# Fitting an antibody Fv to a helix and loop of a bacterial dehydratase

A surface that mixes exposed leucines with acids and amides poses a chemical problem: a binder has to cover the hydrocarbon while compensating any polar group that it strips of water. The site considered here, on a putative bacterial pterin-4-alpha-carbinolamine dehydratase, is of this kind, running from a helix through a loop into a strand.

Target sequence: MKPTKLNLQEIDLRMLELNTATDQSWQLQGDKLTATYKFSDFPQAFAFMTAVAIHAEKINHHPDWSNAYNKVSFSLSTHEIGGISNLDFVLAEEIRKLAEVFSCN

Starting Fv sequence: VH: DVQLVESGGGLVQPGGSRKLSCSASGFTFSYYQPHWVRQAPEKGLEWVAYILQLSSTGYYADTVKGRFTISRDDPKNTLFLQMTSLRSEDTAMYYCVRHPPGPSPRFQAFWGQGTTLTVSS VL: DIVMTQATSSVPVTPGESVSISCRSSKSVLPSSGKSYLYWFLQRPGQSPQLLIYRVSKRASGVPDRFSGSGSGTAFTLTISRLEAEDVGVYYCMQEDLVILTFGAGTKLELK

Computed backbone of the complex, before any changes:
């Protein structure tokens, strides 16, 4: 799938839709889409990351992310367009869905 | 501490104009999509306007469309409501609101104390 | 063009009882859509409104567990178990449809 750079209003509306679907809030910080998910323990956080990695590879779009014990932090952007693309929101939506499976919070 | 402080109300004649301000502190204002909500004397709450975070596109209740304009000054942490062609039914307490859907995972709604606009001859 | 209806404008109450407040929406609120959600607010006398319930049934931070929300589709209920004197005030439901908010007319709880 080919990344498409989104304009400000498209990003605004996609952010609202993403955030109203979950208790976890995604944020725009500069040109990056960010969120932090907290799990009950490290095994749950790592299993979640493994599931995300599989979906990221399937769409050929990989997150900048970090893990500290039971927390997983994401910083999504599309380097080849220098900003936020449709793929960043596709990945964020998959992350949201997967987090529901692992009952994060 | 999160604070929202409205100002700019007062007495205005019908057909007049007024600009309300909301000064935000204790949080990163530019990350949020604040609202204006009003309450006429001894009446219920009525949503007035909403502003998007990045594009600053405004959305309005039908009762104020074409007369009111919401805007924001993110460097100054300030939300505005420019009101024109004011009518007696615009008389209300006006609240600035930080609504639950925001970047915080433990989101709380915050309301200012309000500023009173009275539209009367 | 959403209308939120709170059919009861006032309910006399006694501390200790359980009270239910109803809200109806003219447009369906779908939990799975992510486009519209239902909220409950309390406005105590002389105060700004306070969020009680978001997304139909989730309590906002600091809200006691005696407050619960339920419902689906177009019909929603706020239930207060073991009501306390501080719970008097006006209760508003609100539907968020992406960028548009619509409040009900409010239901006032008053001590008998």

All structures and binding effects described here are computed predictions, not experimental observations. Binder residues are marked HC (heavy chain) or LC (light chain) and numbered sequentially along each chain; unmarked residues belong to the target.

In the starting model, CDR-H2 meets the helix around D12, CDR-H3 lies along the loop and strand, and LC R55 and LC K58 pair with D23. Each step mutates the parent sequence, meaning the best design so far.

## Step 1: HC S55→M

HC S55→M, placed in the parent sequence, shifts predicted binding very unfavorably and is discarded. The CDR-H2 serine rests against L8 and Q9 and hydrogen bonds to D12 through both backbone and side chain. The methionine variant cannot be placed reliably, probably because the longer side chain lacks the hydroxyl and crowds the helix.

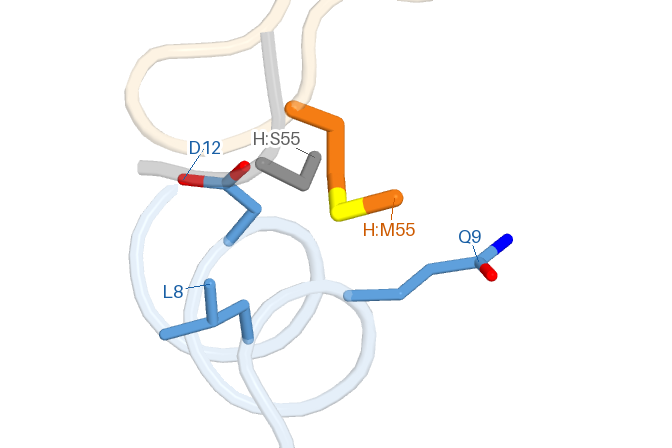
HC S55→M beside target L8, Q9 and D12, with the old side chain gray, the new one orange and target residues blue. These views use one predicted model apiece and draw its polar contacts as dashes; a bond that most other predictions lack is treated as absent in the text.

## Step 2: HC R106→G + LC Y37→L

In predicted binding, the HC R106→G + LC Y37→L variant outperforms the parent sequence, which it replaces. In CDR-L1, leucine keeps the tyrosine's packing against T20 but gives up its hydrogen bond to that residue's backbone. HC position 106 has no lasting target contact in either form. Glycine may let CDR-H3 settle more comfortably, but the two contributions cannot be separated.

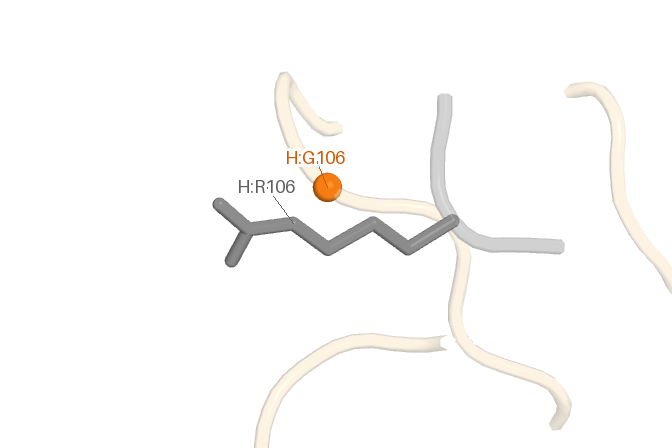
HC R106→G, with no target residue near enough to be drawn.

## Step 3: HC F107→Y

The HC F107→Y variant is predicted to bind about as strongly as the parent sequence and is not kept. The CDR-H3 phenylalanine only grazes D23, and tyrosine finds no steady partner for its hydroxyl. The backbone hydrogen bond from HC G102 to S25 disappears at no evident cost.

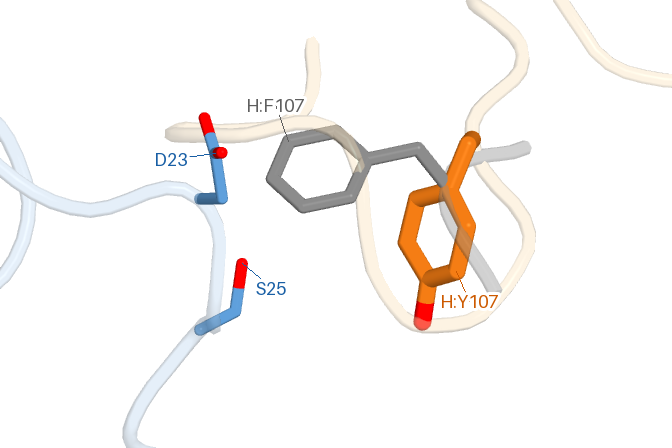
HC F107→Y with target D23 and S25.

## Step 4: HC G102→S + LC S33→K

The HC G102→S + LC S33→K variant roughly keeps its predicted affinity, so the parent sequence stands. HC S102 preserves the backbone bond to S25. LC K33 trades the serine's contact with A21 for packing and a salt bridge with E17, while LC K35 takes up A21. An exposed ion pair may barely repay the cost of desolvating it.

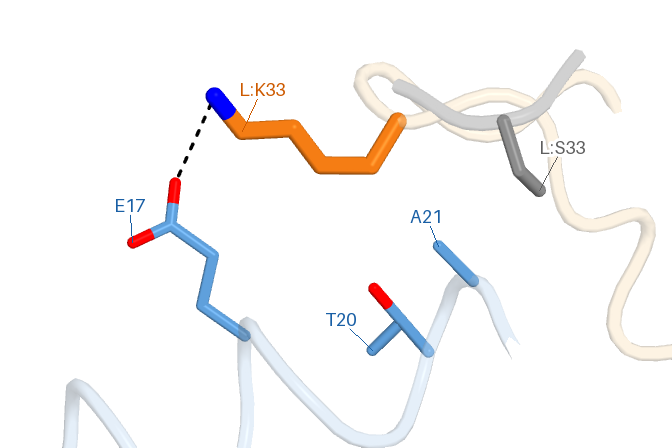
LC S33→K with target E17, T20 and A21, the old binder laid onto the new pose.

## Step 5: HC L52→N

HC L52→N severely undermines the modelled interaction and is rejected. The CDR-H2 leucine lies against D12, and with asparagine no dependable binding mode emerges. As the two side chains are broadly similar in shape, the loss suggests that this position needs a nonpolar surface.

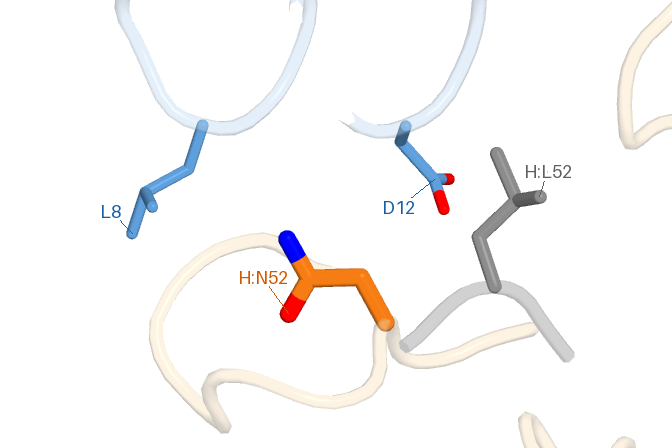
HC L52→N with target L8 and D12.

## Step 6: HC Y32→E + LC S33→T

With HC Y32→E + LC S33→T in place, the binder approximately matches the parent sequence in predicted binding, and neither mutation is retained. Glutamate loses the tyrosine's faint contact with Q27, threonine sits against A21 as serine does, and HC P105 gains contact with D23. Both mutated positions appear peripheral in this pose.

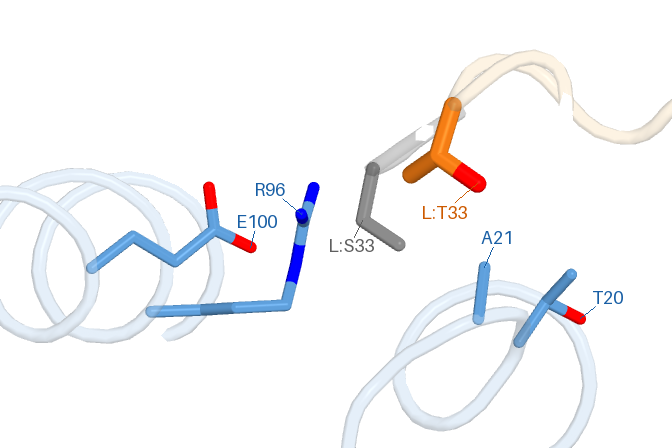
LC S33→T with target T20, A21, R96 and E100.

## Step 7: HC S30→D + LC L37→Y

Introducing HC S30→D + LC L37→Y shifts computed binding unfavorably, and the pair is dropped. Where leucine simply packs against T20, the restored tyrosine covers T20 and A21 and hydrogen bonds to the backbone of T20, A21 and T22. HC position 30 stays clear of the target. These richer contacts do not explain the decline, and either mutation could be responsible.

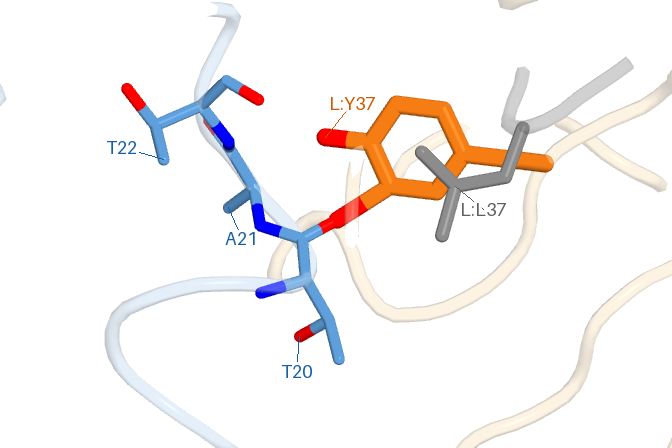
LC L37→Y with target T20, A21 and T22.

## Step 8: HC G102→A

The HC G102→A variant's predicted binding parallels that of the parent sequence, which keeps its glycine. The backbone hydrogen bond to S25 gives way to a glancing contact with Q27. As in step 3, that bond seems dispensable.

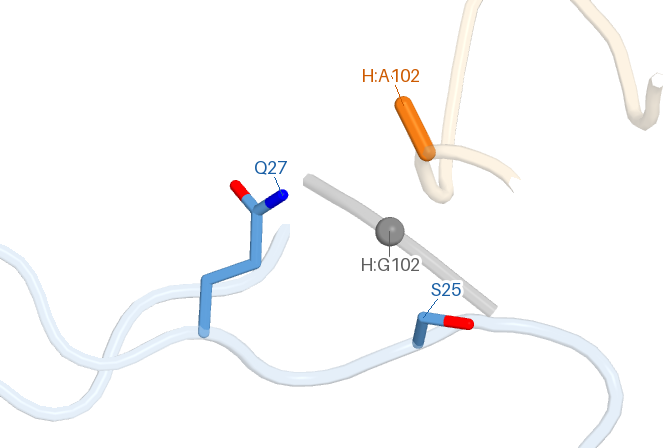
HC G102→A with target S25 and Q27.

## Step 9: HC F29→Y + HC P105→G

The HC F29→Y + HC P105→G variant is computed to bind more strongly and becomes the parent sequence. Neither aromatic residue at HC position 29 engages the target, while the new glycine brushes D23 and S25 where proline has no steady contact. The pose shifts: HC Q33 meets L16, HC L52 meets L13, and HC T57 hydrogen bonds to Q9. Releasing proline's backbone constraint may help the Fv seat against the helix, although neither mutation is tested alone.

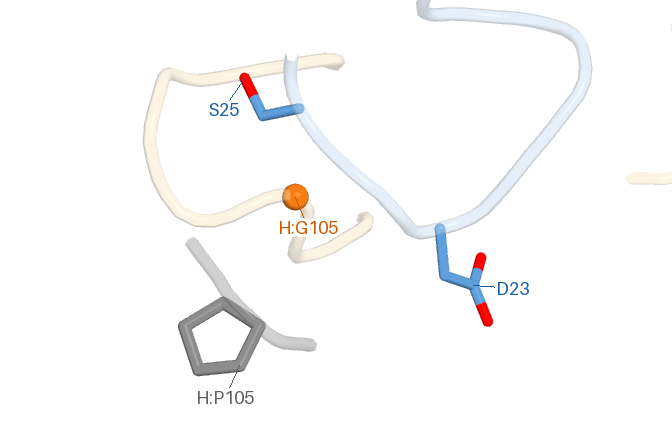
HC P105→G with target D23 and S25, the old binder laid onto the new pose.

## Step 10: HC Q53→R + LC S33→D

The HC Q53→R + LC S33→D variant loses much of its predicted affinity and is set aside. It adopts a different pose, in which arginine retains the backbone bond to D12 and also packs against it. LC position 33, formerly against A21, now holds a carboxylate close to E17. Repulsion between these acids is a plausible cause, though the bulkier arginine may also disturb CDR-H2.

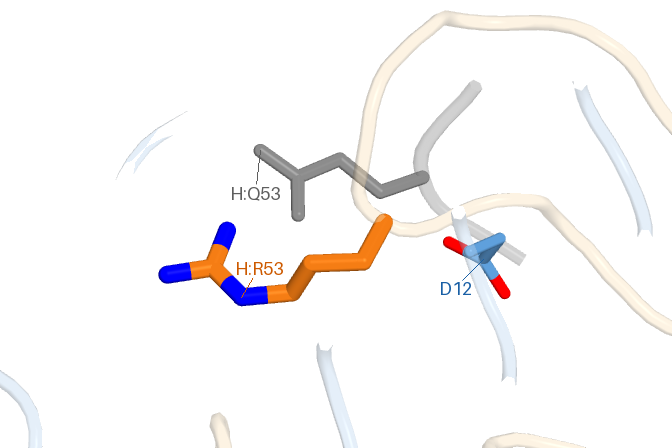
HC Q53→R with target D12.

## Step 11: HC Y59→R + HC P101→A

Owing to HC Y59→R + HC P101→A, the predicted interaction is greatly weakened, and the parent sequence stands. Arginine does not replace the tyrosine's hydrogen bond to Q9, and alanine only skims N19, whereas proline fits against N19 and T20. LC L98 also loses L13 and L16, and an LC R55 hydrogen bond moves from the backbone of T22 to that of A21. The damage thus seems spread over helix and loop, with each mutation's share unknown.

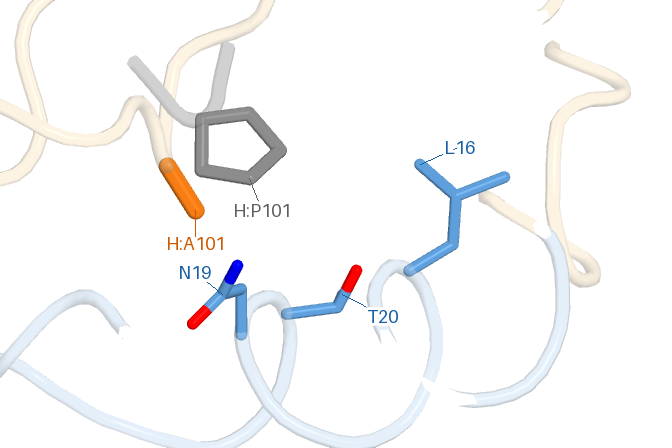
HC P101→A with target L16, N19 and T20.

## Step 12: LC Y54→I + LC R55→Y

With LC Y54→I + LC R55→Y, the binder is predicted to underperform the parent sequence and is not carried forward. The CDR-L2 arginine forms a salt bridge with D23, lies against T22 and hydrogen bonds to the backbone of T20 and T22; its replacement merely rests on A21. Isoleucine loses the framework tyrosine's slight contact with D23. A cationic donor suits a loop presenting carbonyls and a carboxylate, so losing the arginine is the likelier cause.

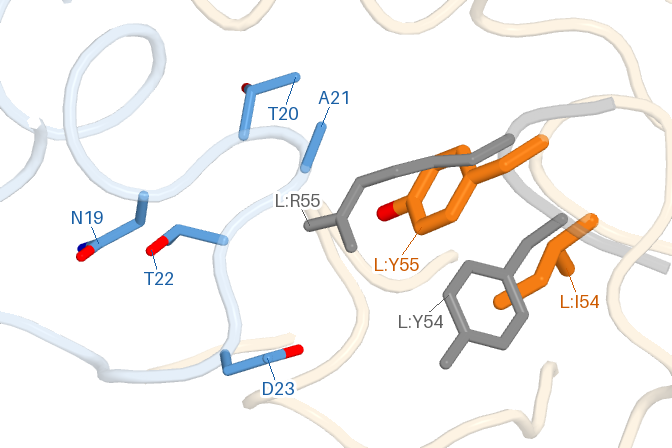
LC Y54→I + LC R55→Y with target N19, T20, A21, T22 and D23.

## Step 13: HC F107→W + LC S33→N

HC F107→W + LC S33→N moves predicted binding in an unfavorable direction and is discarded. Tryptophan loses the phenylalanine's light contacts with N19, T20, T22 and D23, while asparagine exchanges packing on A21 for marginal contacts with T20, A21 and R96. CDR-H1 gains hydrogen bonds to Q27, but HC T57 releases Q9 and HC P101 releases T20. The larger side chains may tip the Fv into a poorer fit.

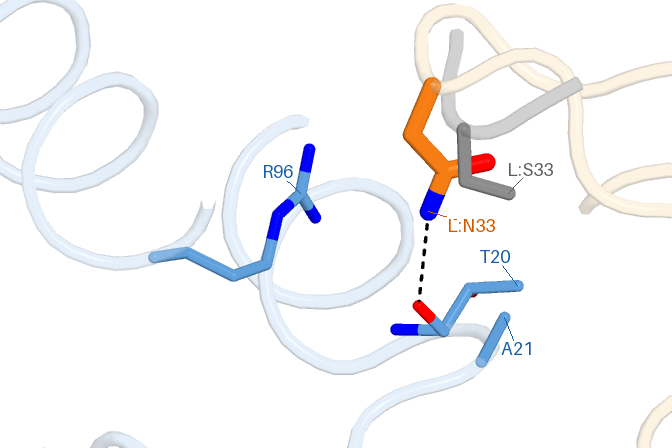
LC S33→N with target T20, A21 and R96.

## Step 14: HC L52→K + LC Y54→N

The computed binding of the HC L52→K + LC Y54→N variant falls far below that of the parent sequence, which is retained. The leucine packs against D12 and L13 and the tyrosine grazes D23, but the variant has no trustworthy pose. Although the LC mutation may contribute, the result agrees with step 5: HC position 52 seems to need hydrophobic character, even beside an acid that could attract lysine.

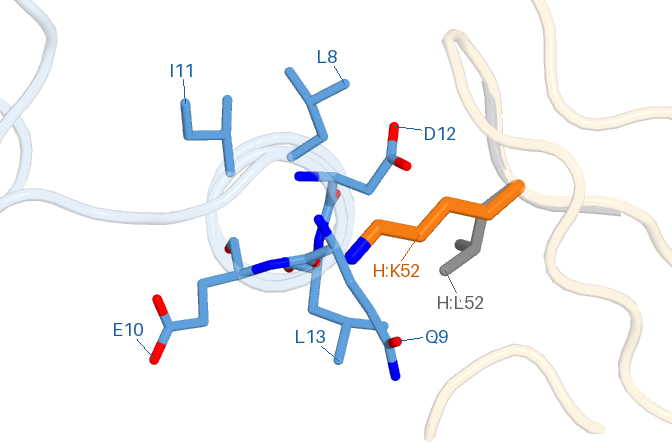
HC L52→K with target L8 through L13, the variant laid onto the earlier design's pose.

## Step 15: LC E96→Q

The LC E96→Q variant is expected to bind more strongly than the parent sequence and takes its place. The CDR-L3 glutamate just reaches T20, and glutamine lightly touches both L16 and T20. Elsewhere, HC F107 packs against D23 and LC Y54 hydrogen bonds to it, while contacts from HC P103 to Q27, LC S33 to A21 and LC R55 to the T22 backbone lapse. Since the side chain hardly changes size, the gain probably comes from removing a negative charge near an acidic site.

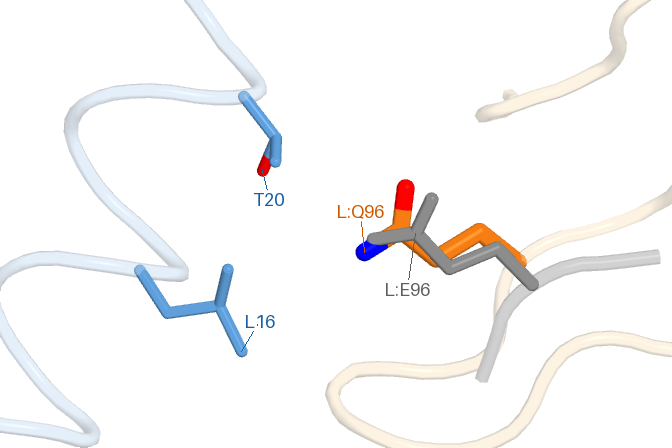
LC E96→Q with target L16 and T20.

## Step 16: HC P34→A + HC F107→Y

The HC P34→A + HC F107→Y variant gains predicted affinity, and both mutations are carried forward. Tyrosine packs against D23 as phenylalanine does, and HC position 34 remains out of contact. However, HC Y31 and HC Q53 gain hydrogen bonds to Q27 and HC L54 reaches M15, as some contacts with L8, E17 and T22 are lost. HC F107→Y alone is neutral in step 3, which hints that alanine relaxes CDR-H1, but the parent sequence has since changed and the credit is uncertain.

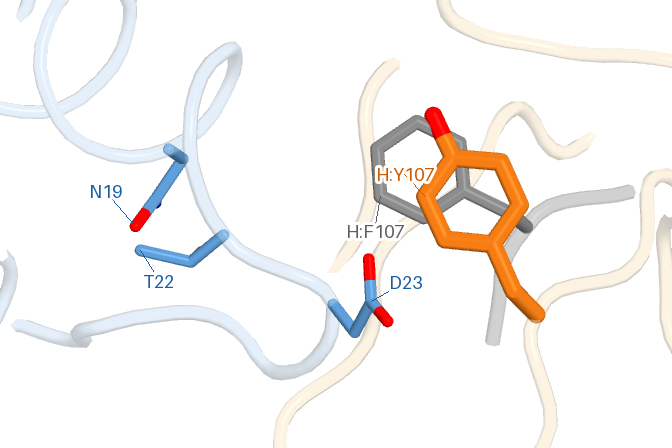
HC F107→Y with target N19, T22 and D23.

## Step 17: HC S30→D + HC P103→A

HC S30→D + HC P103→A undermines the predicted interaction and is rejected. Aspartate skirts Q27, L28 and Q29, where serine just reaches Q27. Alanine replaces proline's loose contacts with Q24, S25 and Q27 by a main-chain hydrogen bond with D23. Despite new packing elsewhere, HC Y50 leaves L16, and Q27 loses its packing with HC Y31 and its bond to HC Q53. HC S30→D also accompanies the decline in step 7, making the added acid a suspect, though it is never isolated.

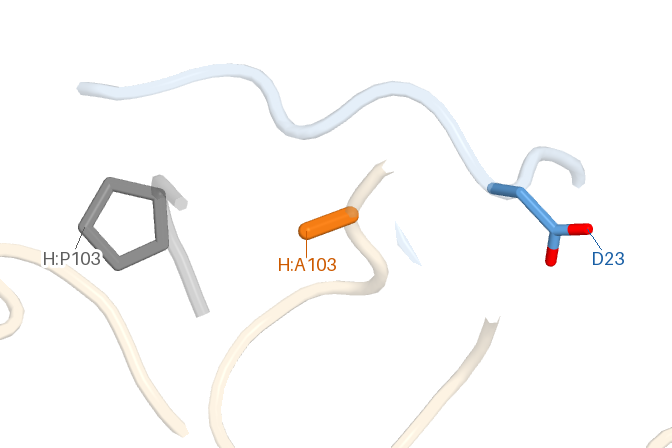
HC P103→A with target D23, the old binder laid onto the new pose.

## Step 18: HC H99→F + HC S104→N

Carrying HC H99→F + HC S104→N, the binder about matches the parent sequence in modelled binding, and the pair is not adopted. HC position 99 has no steady contact before or after, and asparagine loses the serine's slight contacts with D23 and Q24. A new hydrogen bond from LC S32 to E17 may offset both the approach of LC K35 to the like-charged R96 and the lost bond from LC R55 to the T22 backbone.

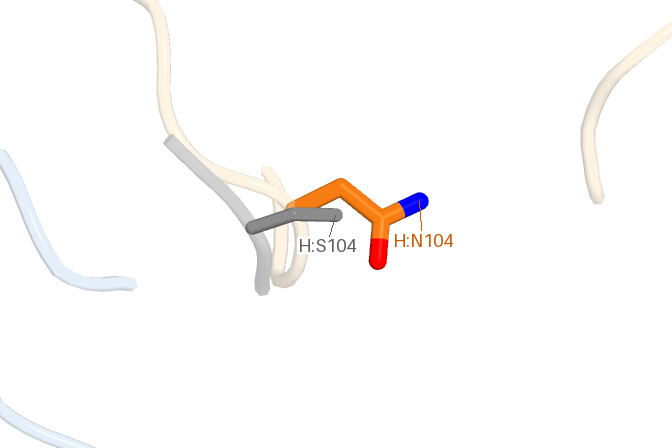
HC S104→N, with no target residue near enough to be drawn.

## The resulting Fv and the preferences of the site

The best design is that of step 16, which is predicted to bind far better than the starting Fv. It carries HC F29→Y + HC P34→A + HC P105→G + HC R106→G + HC F107→Y + LC Y37→L + LC E96→Q.

Final Fv sequence: VH: DVQLVESGGGLVQPGGSRKLSCSASGFTYSYYQAHWVRQAPEKGLEWVAYILQLSSTGYYADTVKGRFTISRDDPKNTLFLQMTSLRSEDTAMYYCVRHPPGPSGGYQAFWGQGTTLTVSS VL: DIVMTQATSSVPVTPGESVSISCRSSKSVLPSSGKSLLYWFLQRPGQSPQLLIYRVSKRASGVPDRFSGSGSGTAFTLTISRLEAEDVGVYYCMQQDLVILTFGAGTKLELK

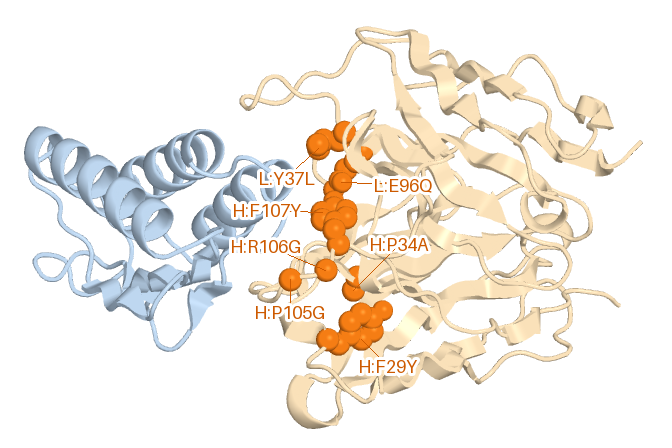
The final complex, with the target pale blue, the binder pale orange and side chains that differ from the start as orange spheres.

In this confidently modelled interface, CDR-H2 holds the helix. The backbones of HC Q53, HC L54 and HC S55 hydrogen bond to D12, and HC L54 covers L8, I11, M15 and L28. Here the predictions favor a small hydroxyl side chain at HC position 55 and a nonpolar one at HC position 52. Farther along, HC Q33, HC Y50 and LC L98 surround L16, while HC Y31 and HC Q53 engage Q27 on the strand.

At the loop, the predictions favor a cationic donor, LC R55, for D23 and the nearby carbonyls, with the rings of LC Y54 and HC Y107 against D23 and compact packing from HC P101 and LC L37. They also favor a neutral amide over an acid at LC position 96, and each improving pair removes a proline or introduces a glycine in an HC loop.

The predictions argue against polar replacements for HC L52 and bulk at HC position 55. Less certainly, because the evidence comes from paired mutations, they disfavor acids at HC position 30 or LC position 33, tryptophan at HC position 107, and the loss of LC R55, HC Y59 or HC P101.